Binding this HPt domain-containing protein from Cytophagales meant covering a helical surface where hydrophobic side chains lie between acidic and basic ones. A nanobody had to bury the greasy parts without stranding the charges beside them. Both the structures and the binding effects described here were computed, not measured.

Target: MPENNHKNKSLIESLAELSKDDPAFRKEMDVLFIETLQEFMASFQQGMQQANLDTLSFAIHKIKFAVQIYGIQSLYNEAEKGRQLIQSKRQTPQIVQQMIANVGQLCQQQINQLKQQLGKA

Starting nanobody: QVQLQESGGGLVQPGGSLRLSCIASGRIRGIVLLGWFRQVPGKERTFVSGIGTRRRRAYYVNSVKGRFTISRDRAKNTVYLQMNSLKPEDTAVYYCAAIGLFSPGSYWGQGTQVTVSS

A model of the two together, with the target as the first chain:
Amino acid sequence: MPENNHKNKSLIESLAELSKDDPAFRKEMDVLFIETLQEFMASFQQGMQQANLDTLSFAIHKIKFAVQIYGIQSLYNEAEKGRQLIQSKRQTPQIVQQMIANVGQLCQQQINQLKQQLGKA
Amino acid sequence: QVQLQESGGGLVQPGGSLRLSCIASGRIRGIVLLGWFRQVPGKERTFVSGIGTRRRRAYYVNSVKGRFTISRDRAKNTVYLQMNSLKPEDTAVYYCAAIGLFSPGSYWGQGTQVTVSS
Repeated sequence: MPENNHKNKSLIESLAELSKDDPAFRKEMDVLFIETLQEFMASFQQGMQQANLDTLSFAIHKIKFAVQIYGIQSLYNEAEKGRQLIQSKRQTPQIVQQMIANVGQLCQQQINQLKQQLGKA
Repeated sequence: QVQLQESGGGLVQPGGSLRLSCIASGRIRGIVLLGWFRQVPGKERTFVSGIGTRRRRAYYVNSVKGRFTISRDRAKNTVYLQMNSLKPEDTAVYYCAAIGLFSPGSYWGQGTQVTVSS
């Protein structure tokens, strides 16, 4: 029996239940996630600009759980494409800037949605 | 990373009280909740109580509201769960947990047994 899968599923379900039962907890998670996205945007930009695979891999790994909780697989996928571009060493300045913009836009769209929800409460 | 060390479990009669302690050490960054989960053998770990790291707000599952009180001593890096009016259904292994949004997402203590029995 995959006990680790059972624990992760139970944890995610417990967080979802707490968020449903207590809007104040949901707000605290959302505030932290906004900060997480802002930090990720900066780290991703830095890693892409410097062609630094360690920075990119660390940044992408760091947000993996949050992406799973919030269901934004497109952000993870786009960031991974950027890392793979740098790994291939086929990047140009134009492609690097486009990927920074793509990831930044996905992050900012999520941030804007979360801030709107926080403002309605 | 966060390291957690629990204490305070034991055997009590229905209506009795216990106080659980958890010493948290290491980097707290990215952690949204410090608190307690419990597990009955053969079942999943479930949330009991937690304290938010930003606003220090206390959260409780409905079944323990009014009976359990969570608190934090930041100077000692310790989280407490005061458990009053204990019922047989509170019998479980209690785990201290630090829950966050950065991978791996959670950190856990080794667990402490609480048994409520006449």

Numbering runs sequentially along each chain, with no antibody scheme. In the starting model, CDR1 lay over target F25, M29 and L32, CDR2 faced the acidic D22, E28 and E35, and CDR3 stretched from L11 to the H61–A66 segment. All substitutions were in the binder, and the starting design served as the first lead.

## Trial 1: R54K+G100F

The R54K+G100F variant's engagement with the target likely faded sharply. Binder R54 had formed a salt bridge with target E35, while G100 only grazed target F65. Lysine keeps the charge but offers fewer hydrogen bonds, and phenylalanine adds a ring. The variant could not be placed reliably on the target, so contacts could not show which change mattered.

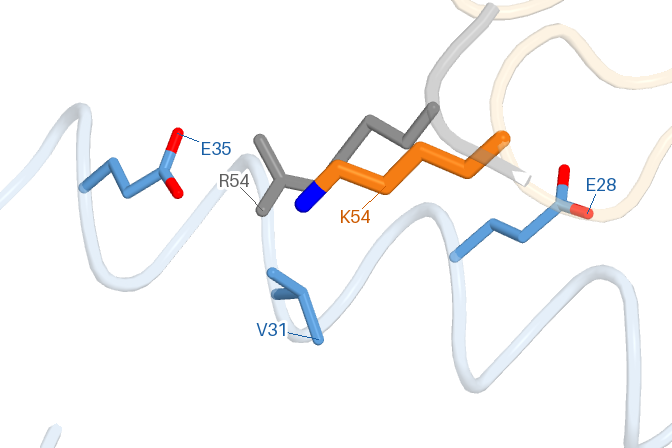
R54K near target E28, V31 and E35, with the old side chain gray, the new one orange and target residues blue. Here and below, any dashes link polar atoms that lie close in one sampled model; the description keeps to bonds found in a majority of the models.

## Trial 2: F102I

F102I was expected to improve binding, and it became the current lead. In CDR3, the phenylalanine had rested on target T36 and K62, whereas isoleucine kept only K62. Binder R29 also no longer sat close to that lysine. Relief of this positive-positive pairing, or an easier fit for the smaller side chain, may have outweighed the lost contact.

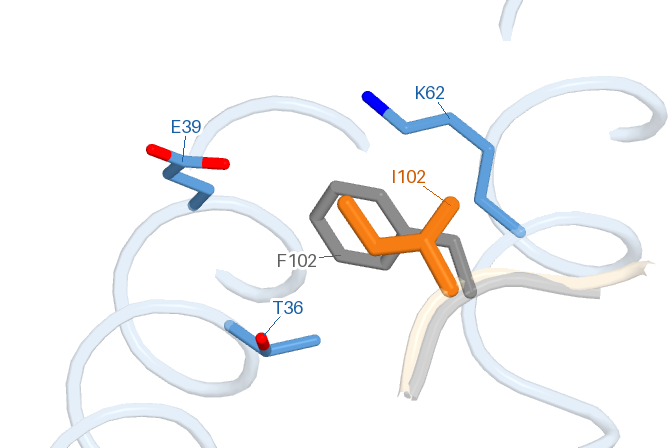
F102I with target T36, E39 and K62.

## Trial 3: G52S+G100I

G52S+G100I weakened predicted binding and was dropped. In CDR2, serine 52 brushed target F25 as well as E28, while isoleucine 100 skimmed F65 and lost glycine's faint contact with I69. Both glycines gave up flexibility without gaining a firm interaction, which may have been the cost.

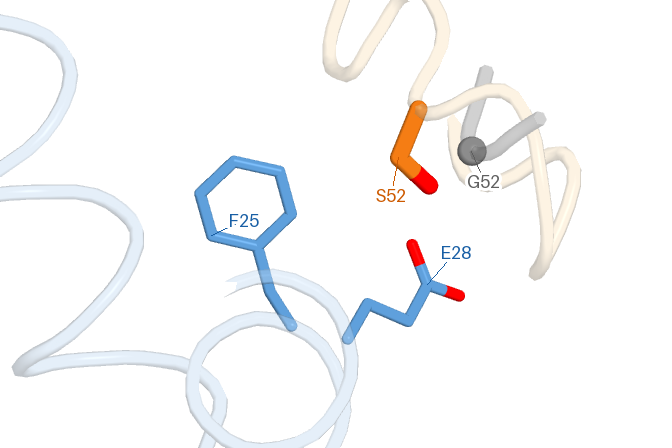
G52S beside target F25 and E28.

## Trial 4: L33F+R55Y

With L33F+R55Y in place, the binder appeared to fall far below the current lead in predicted binding. Binder L33 had leaned on target F25, and R55 had made a backbone hydrogen bond with target E28. No dependable pose emerged for the variant. Either new ring might have crowded the interface, but that remained a guess.

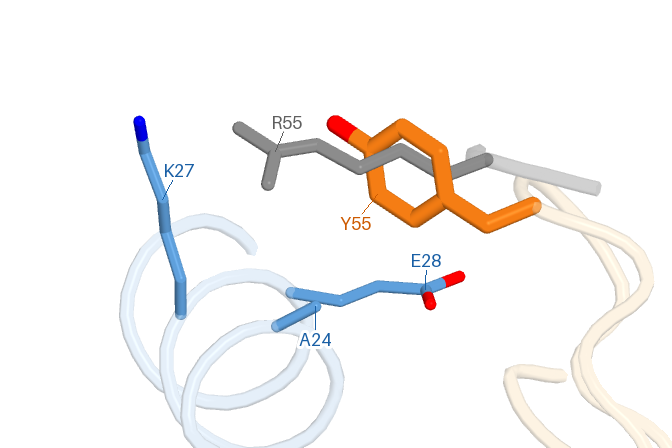
R55Y near target A24, K27 and E28.

## Trial 5: R55S+I99V

When R55S+I99V was introduced, the prediction was tighter binding, and both were carried forward. Serine 55 sat against target E28 and hydrogen-bonded to it, replacing arginine's backbone bond, and binder Y59 also settled onto E28. Valine 99 kept isoleucine's contacts with target L11 and L15. A short hydroxyl side chain plausibly suited the glutamate, though its share of the gain was not isolated.

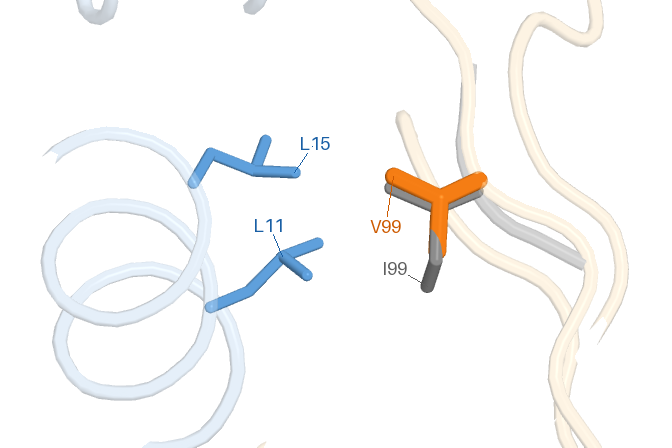
I99V against target L11 and L15.

## Trial 6: V32L+G100T

V32L+G100T within the binding loops favored binding in the model, giving a new lead. The longer leucine in CDR1 retained target F25, E28 and M29 and also reached target L32, suggesting fuller coverage of that hydrophobic patch. Threonine 100 only grazed F65. Binder S55 added a backbone hydrogen bond with E28, while binder Y59 and L101 lost their packing against target E28 and Y70, respectively. Credit belonged to the pair.

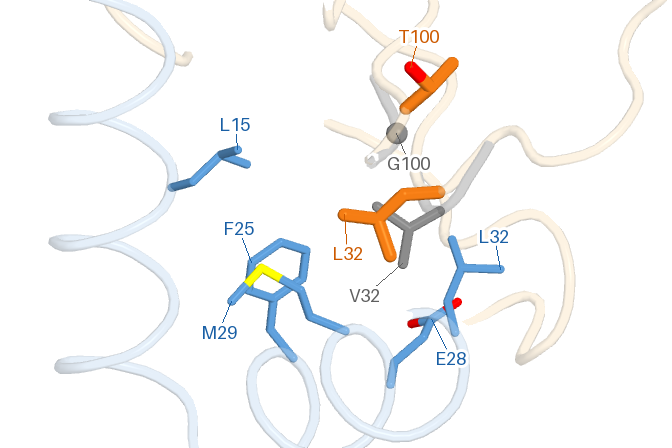
V32L+G100T with target L15, F25, E28, M29 and L32.

## Trial 7: S103L+P104D

The S103L+P104D variant's engagement likely remained steady, so the lead stood. Leucine 103 could not make serine's hydrogen bonds to the backbone of target H61 and F65, but it still lay against H61 and K62 and kept the main-chain bond with K62. Aspartate 104 stayed peripheral, near target N8 and F65. Hydrophobic contact may have compensated for the missing hydroxyl.

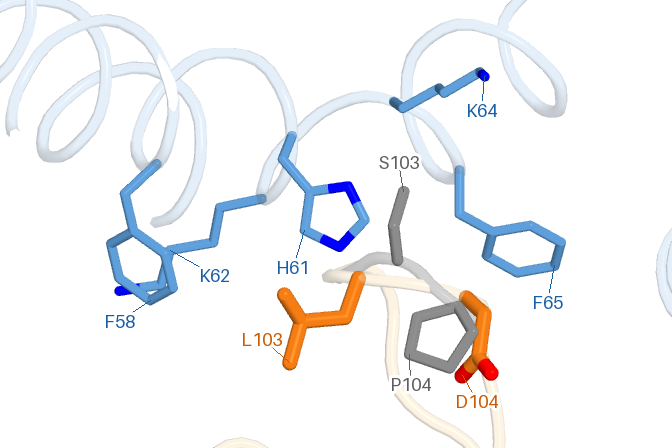
S103L+P104D with target F58, H61, K62, K64 and F65.

## Trial 8: R57L

R57L was expected to leave binding about as it was, and it was not kept. Binder R57 had a salt bridge with target D22 and rested on A24, while leucine merely brushed A24. The bridge may have been worth little, as exposed ones often are, or its loss was offset by binder R45 no longer sitting near the like-charged target K7.

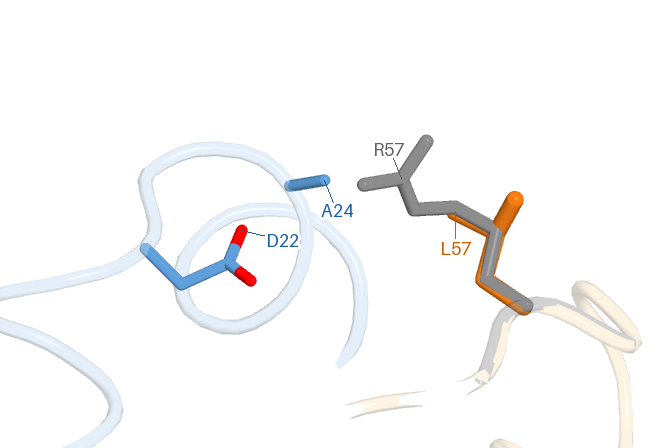
R57L beside target D22 and A24.

## Trial 9: I31T+S106A

I31T+S106A improved predicted binding and became the current lead. Before and after, binder position 31 only skimmed target L32, and position 106 only skimmed L11. Elsewhere, binder Y59 gained contact with target A24, and S103 stopped packing against K62. These small shifts did not clearly explain the gain.

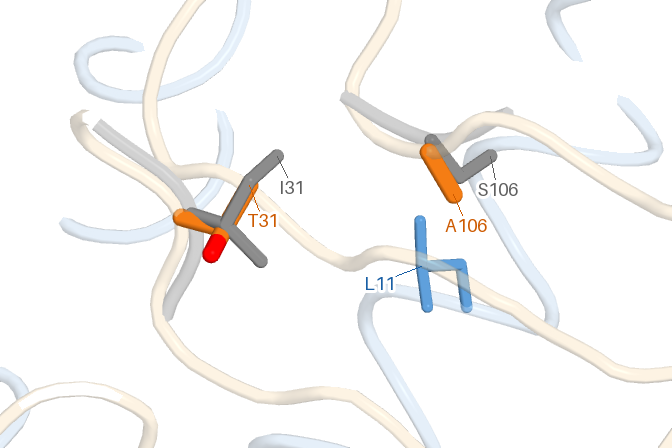
I31T+S106A with target L11.

## Trial 10: L32R+L101M

With L32R+L101M in place, the binder was predicted to underperform the current lead by a wide margin. Arginine 32 found a salt bridge with target E35 but abandoned F25, E28 and M29. Methionine 101 kept target M29 and L32 and reached I69, yet lost F33 and the main-chain hydrogen bond with A66. One new charge pair apparently could not repay the disruption at two hydrophobic positions.

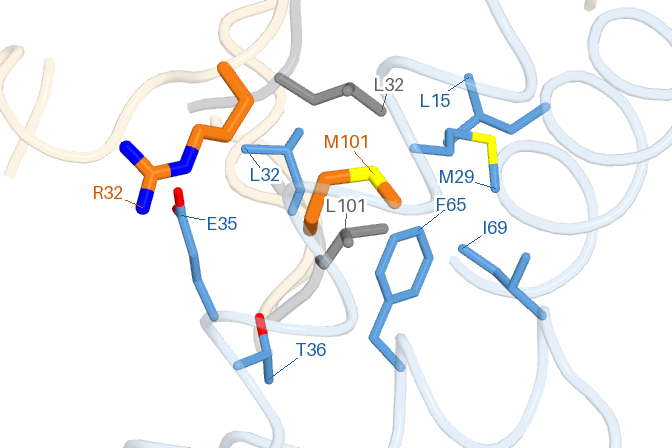
L32R+L101M with target L15, M29, L32, E35, T36, F65 and I69.

## Trial 11: R57G+P104D

Introducing R57G+P104D gave looser modelled binding, and the lead was unchanged. Aspartate 104 formed a salt bridge with target K64, but glycine 57 lost A24. Despite new hydrogen bonds from binder Y59 and S103, framework residues E44 and F47 lost their packing on target S10 and L18, and Y59 left A24. Since P104D had appeared in a neutral pair, glycine loosening CDR2 was one possible, unproven cause.

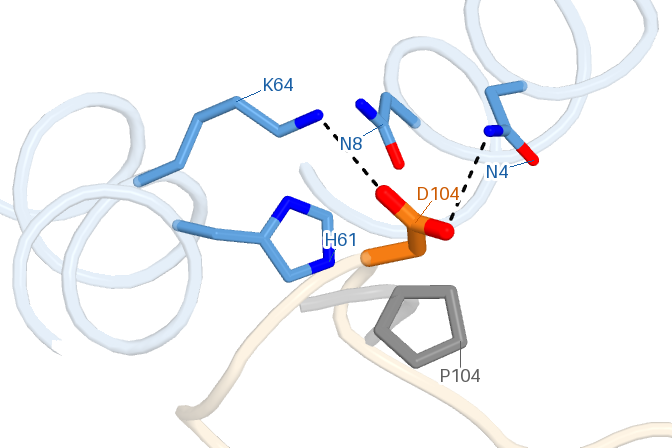
P104D with target N4, N8, H61 and K64.

## Trial 12: R56G+I102L

R56G+I102L had a roughly neutral influence on predicted binding and was not adopted. Binder position 56 had no lasting target contact as either residue, and leucine 102 lay against target K62 as isoleucine had. Binder S103 regained packing on K62 while Y59 lost A24, leaving the interface much the same.

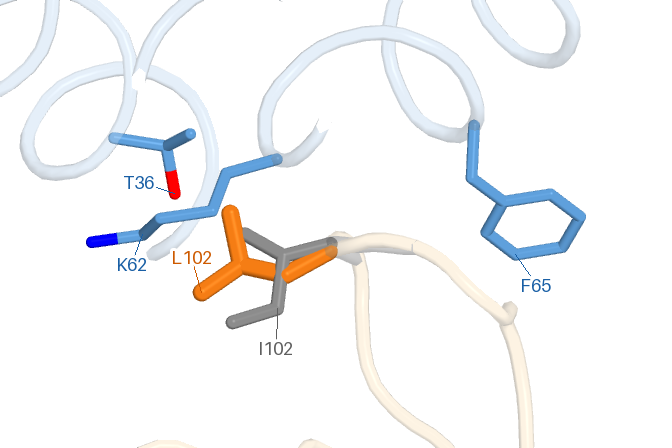
I102L with target T36, K62 and F65.

## Trial 13: L101Y+S103Y

The L101Y+S103Y variant's engagement likely faded a great deal. Tyrosine 101 kept leucine's hydrophobic partners, spread onto target T36, A66 and I69, and hydrogen-bonded to the M29 backbone, but lost the main-chain bond with A66. Tyrosine 103 lay against target H61 and K64 without serine's bonds to H61 and F65. The two rings may have pushed CDR3 out of its preferred position, so touching more residues did not mean fitting better.

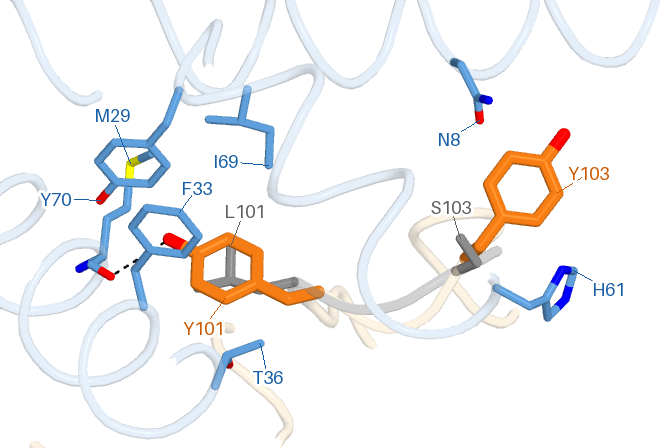
L101Y+S103Y with target N8, M29, F33, T36, H61, I69 and Y70.

## Trial 14: R57I+T100Y

R57I+T100Y was expected to leave binding essentially unchanged, and the lead stayed. Isoleucine 57 only brushed target A24, tyrosine 100 grazed F65 as threonine had, and binder Y59 picked up contact with E28. A ring could evidently fit at position 100 in this background, so bulk there was an unconvincing explanation for trial 1.

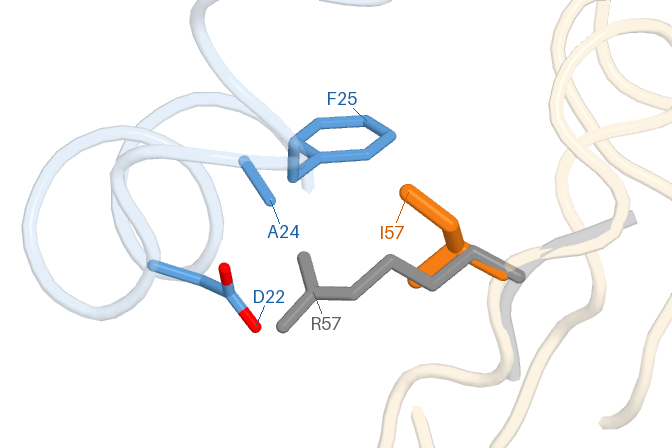
R57I with target D22, A24 and F25.

## Trial 15: R57S+S103T

R57S+S103T had no appreciable effect on predicted binding and was left behind. Serine 57 made no stable target contact, and binder Y59 lost target A24. Threonine 103 preserved the hydrogen bonds to the H61 and F65 backbone and added both a bond and packing with K62. Its hydroxyl seemed an adequate stand-in for serine's.

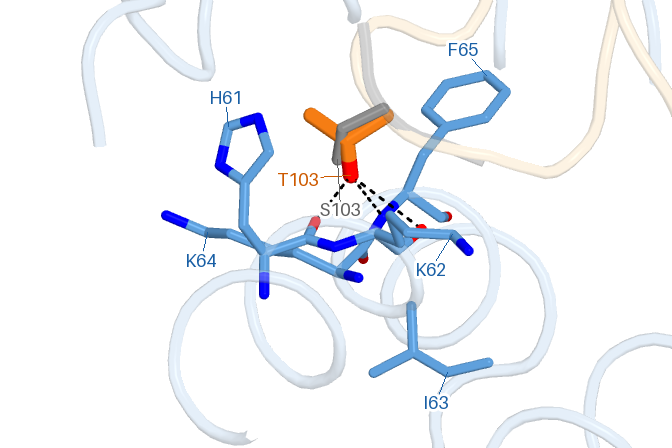
S103T with target H61, K62, I63, K64 and F65.

## Trial 16: Y59N

With Y59N in place, the binder appeared to bind less well than the current lead in the model. The tyrosine had covered target L18, D22, A24 and F25 while hydrogen-bonding to E28, and asparagine retained only L18. New contacts from binder R54 to E28 and S103 to K62 did not make up for it. This single substitution suggested that the site rewarded a broad ring with a polar tip.

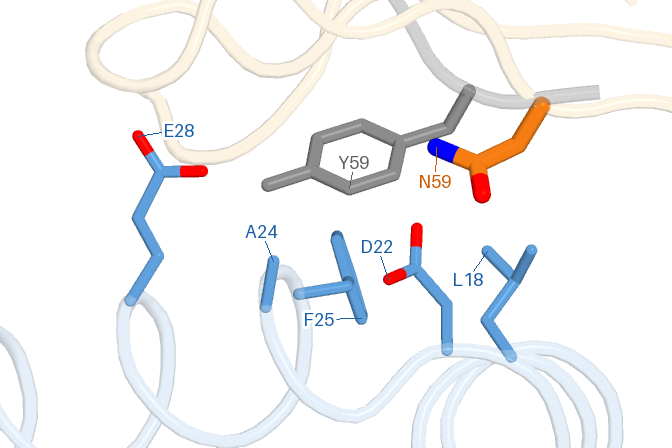
Y59N with target L18, D22, A24, F25 and E28.

## Trial 17: I102L

When I102L was introduced alone, predicted binding held steady, so isoleucine stayed. Both isomers rested on target K62, presumably along its hydrocarbon stem, though binder Y59 lost A24. The result also implied that R56G had contributed little in trial 12.

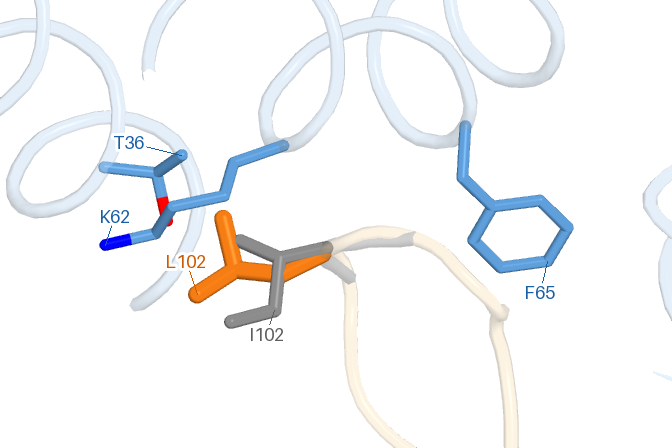
I102L near target T36, K62 and F65.

## Trial 18: L101S+I102P

L101S+I102P within CDR3 strongly disfavored binding in the prediction. Serine 101 kept only target L32, losing M29, F33 and the main-chain bond with A66. Proline 102 touched T36 and K62, but neighboring binder S103 lost its hydrogen bonds with H61, K62 and F65. Serine probably underfilled the hydrophobic site, and proline may have bent the loop away from its backbone partners.

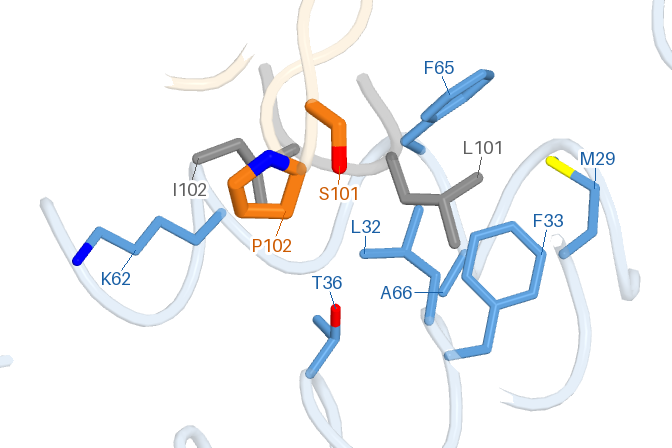
L101S+I102P with target M29, L32, F33, T36, K62, F65 and A66.

## What the target wants

The best design overall came from trial 9 and carried I31T+V32L+R55S+I99V+G100T+F102I+S106A. Its modelled interface was confident, and its predicted binding was far better than the starting design's.

Final nanobody: QVQLQESGGGLVQPGGSLRLSCIASGRIRGTLLLGWFRQVPGKERTFVSGIGTRSRRAYYVNSVKGRFTISRDRAKNTVYLQMNSLKPEDTAVYYCAAVTLISPGAYWGQGTQVTVSS

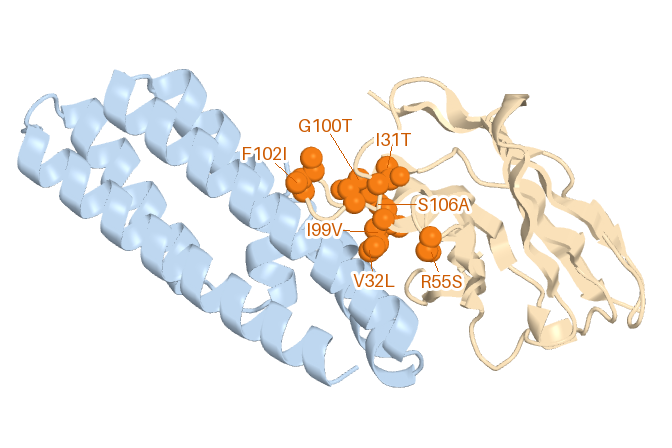
The final complex, with the target pale blue, the binder pale orange and side chains that differ from the start as orange spheres.

The predictions favored aliphatic side chains over the target's hydrophobic center: leucines at binder 32, 33 and 101 covering target F25, M29, L32 and F33, and valine at 99 on L11 and L15. Isoleucine or leucine suited binder 102 beside target K62, and tyrosine at 59 spanned L18 to E28. These two positions had the clearest support, from single substitutions.

Around that center, the preferred design placed binder R54 against target E35 and S55 against E28, and kept main-chain bonds from binder 101 and 103 to target A66 and K62. Position 103 accepted serine, threonine or leucine, while 57 tolerated several replacements for arginine.

The predictions argued against shrinking Y59 to asparagine. With the caveat that these changes came in pairs, they also disfavored replacing L101, putting arginine at 32 or proline at 102, and adding rings at 33, 55 or 103. New salt bridges did not rescue variants that gave up hydrophobic packing.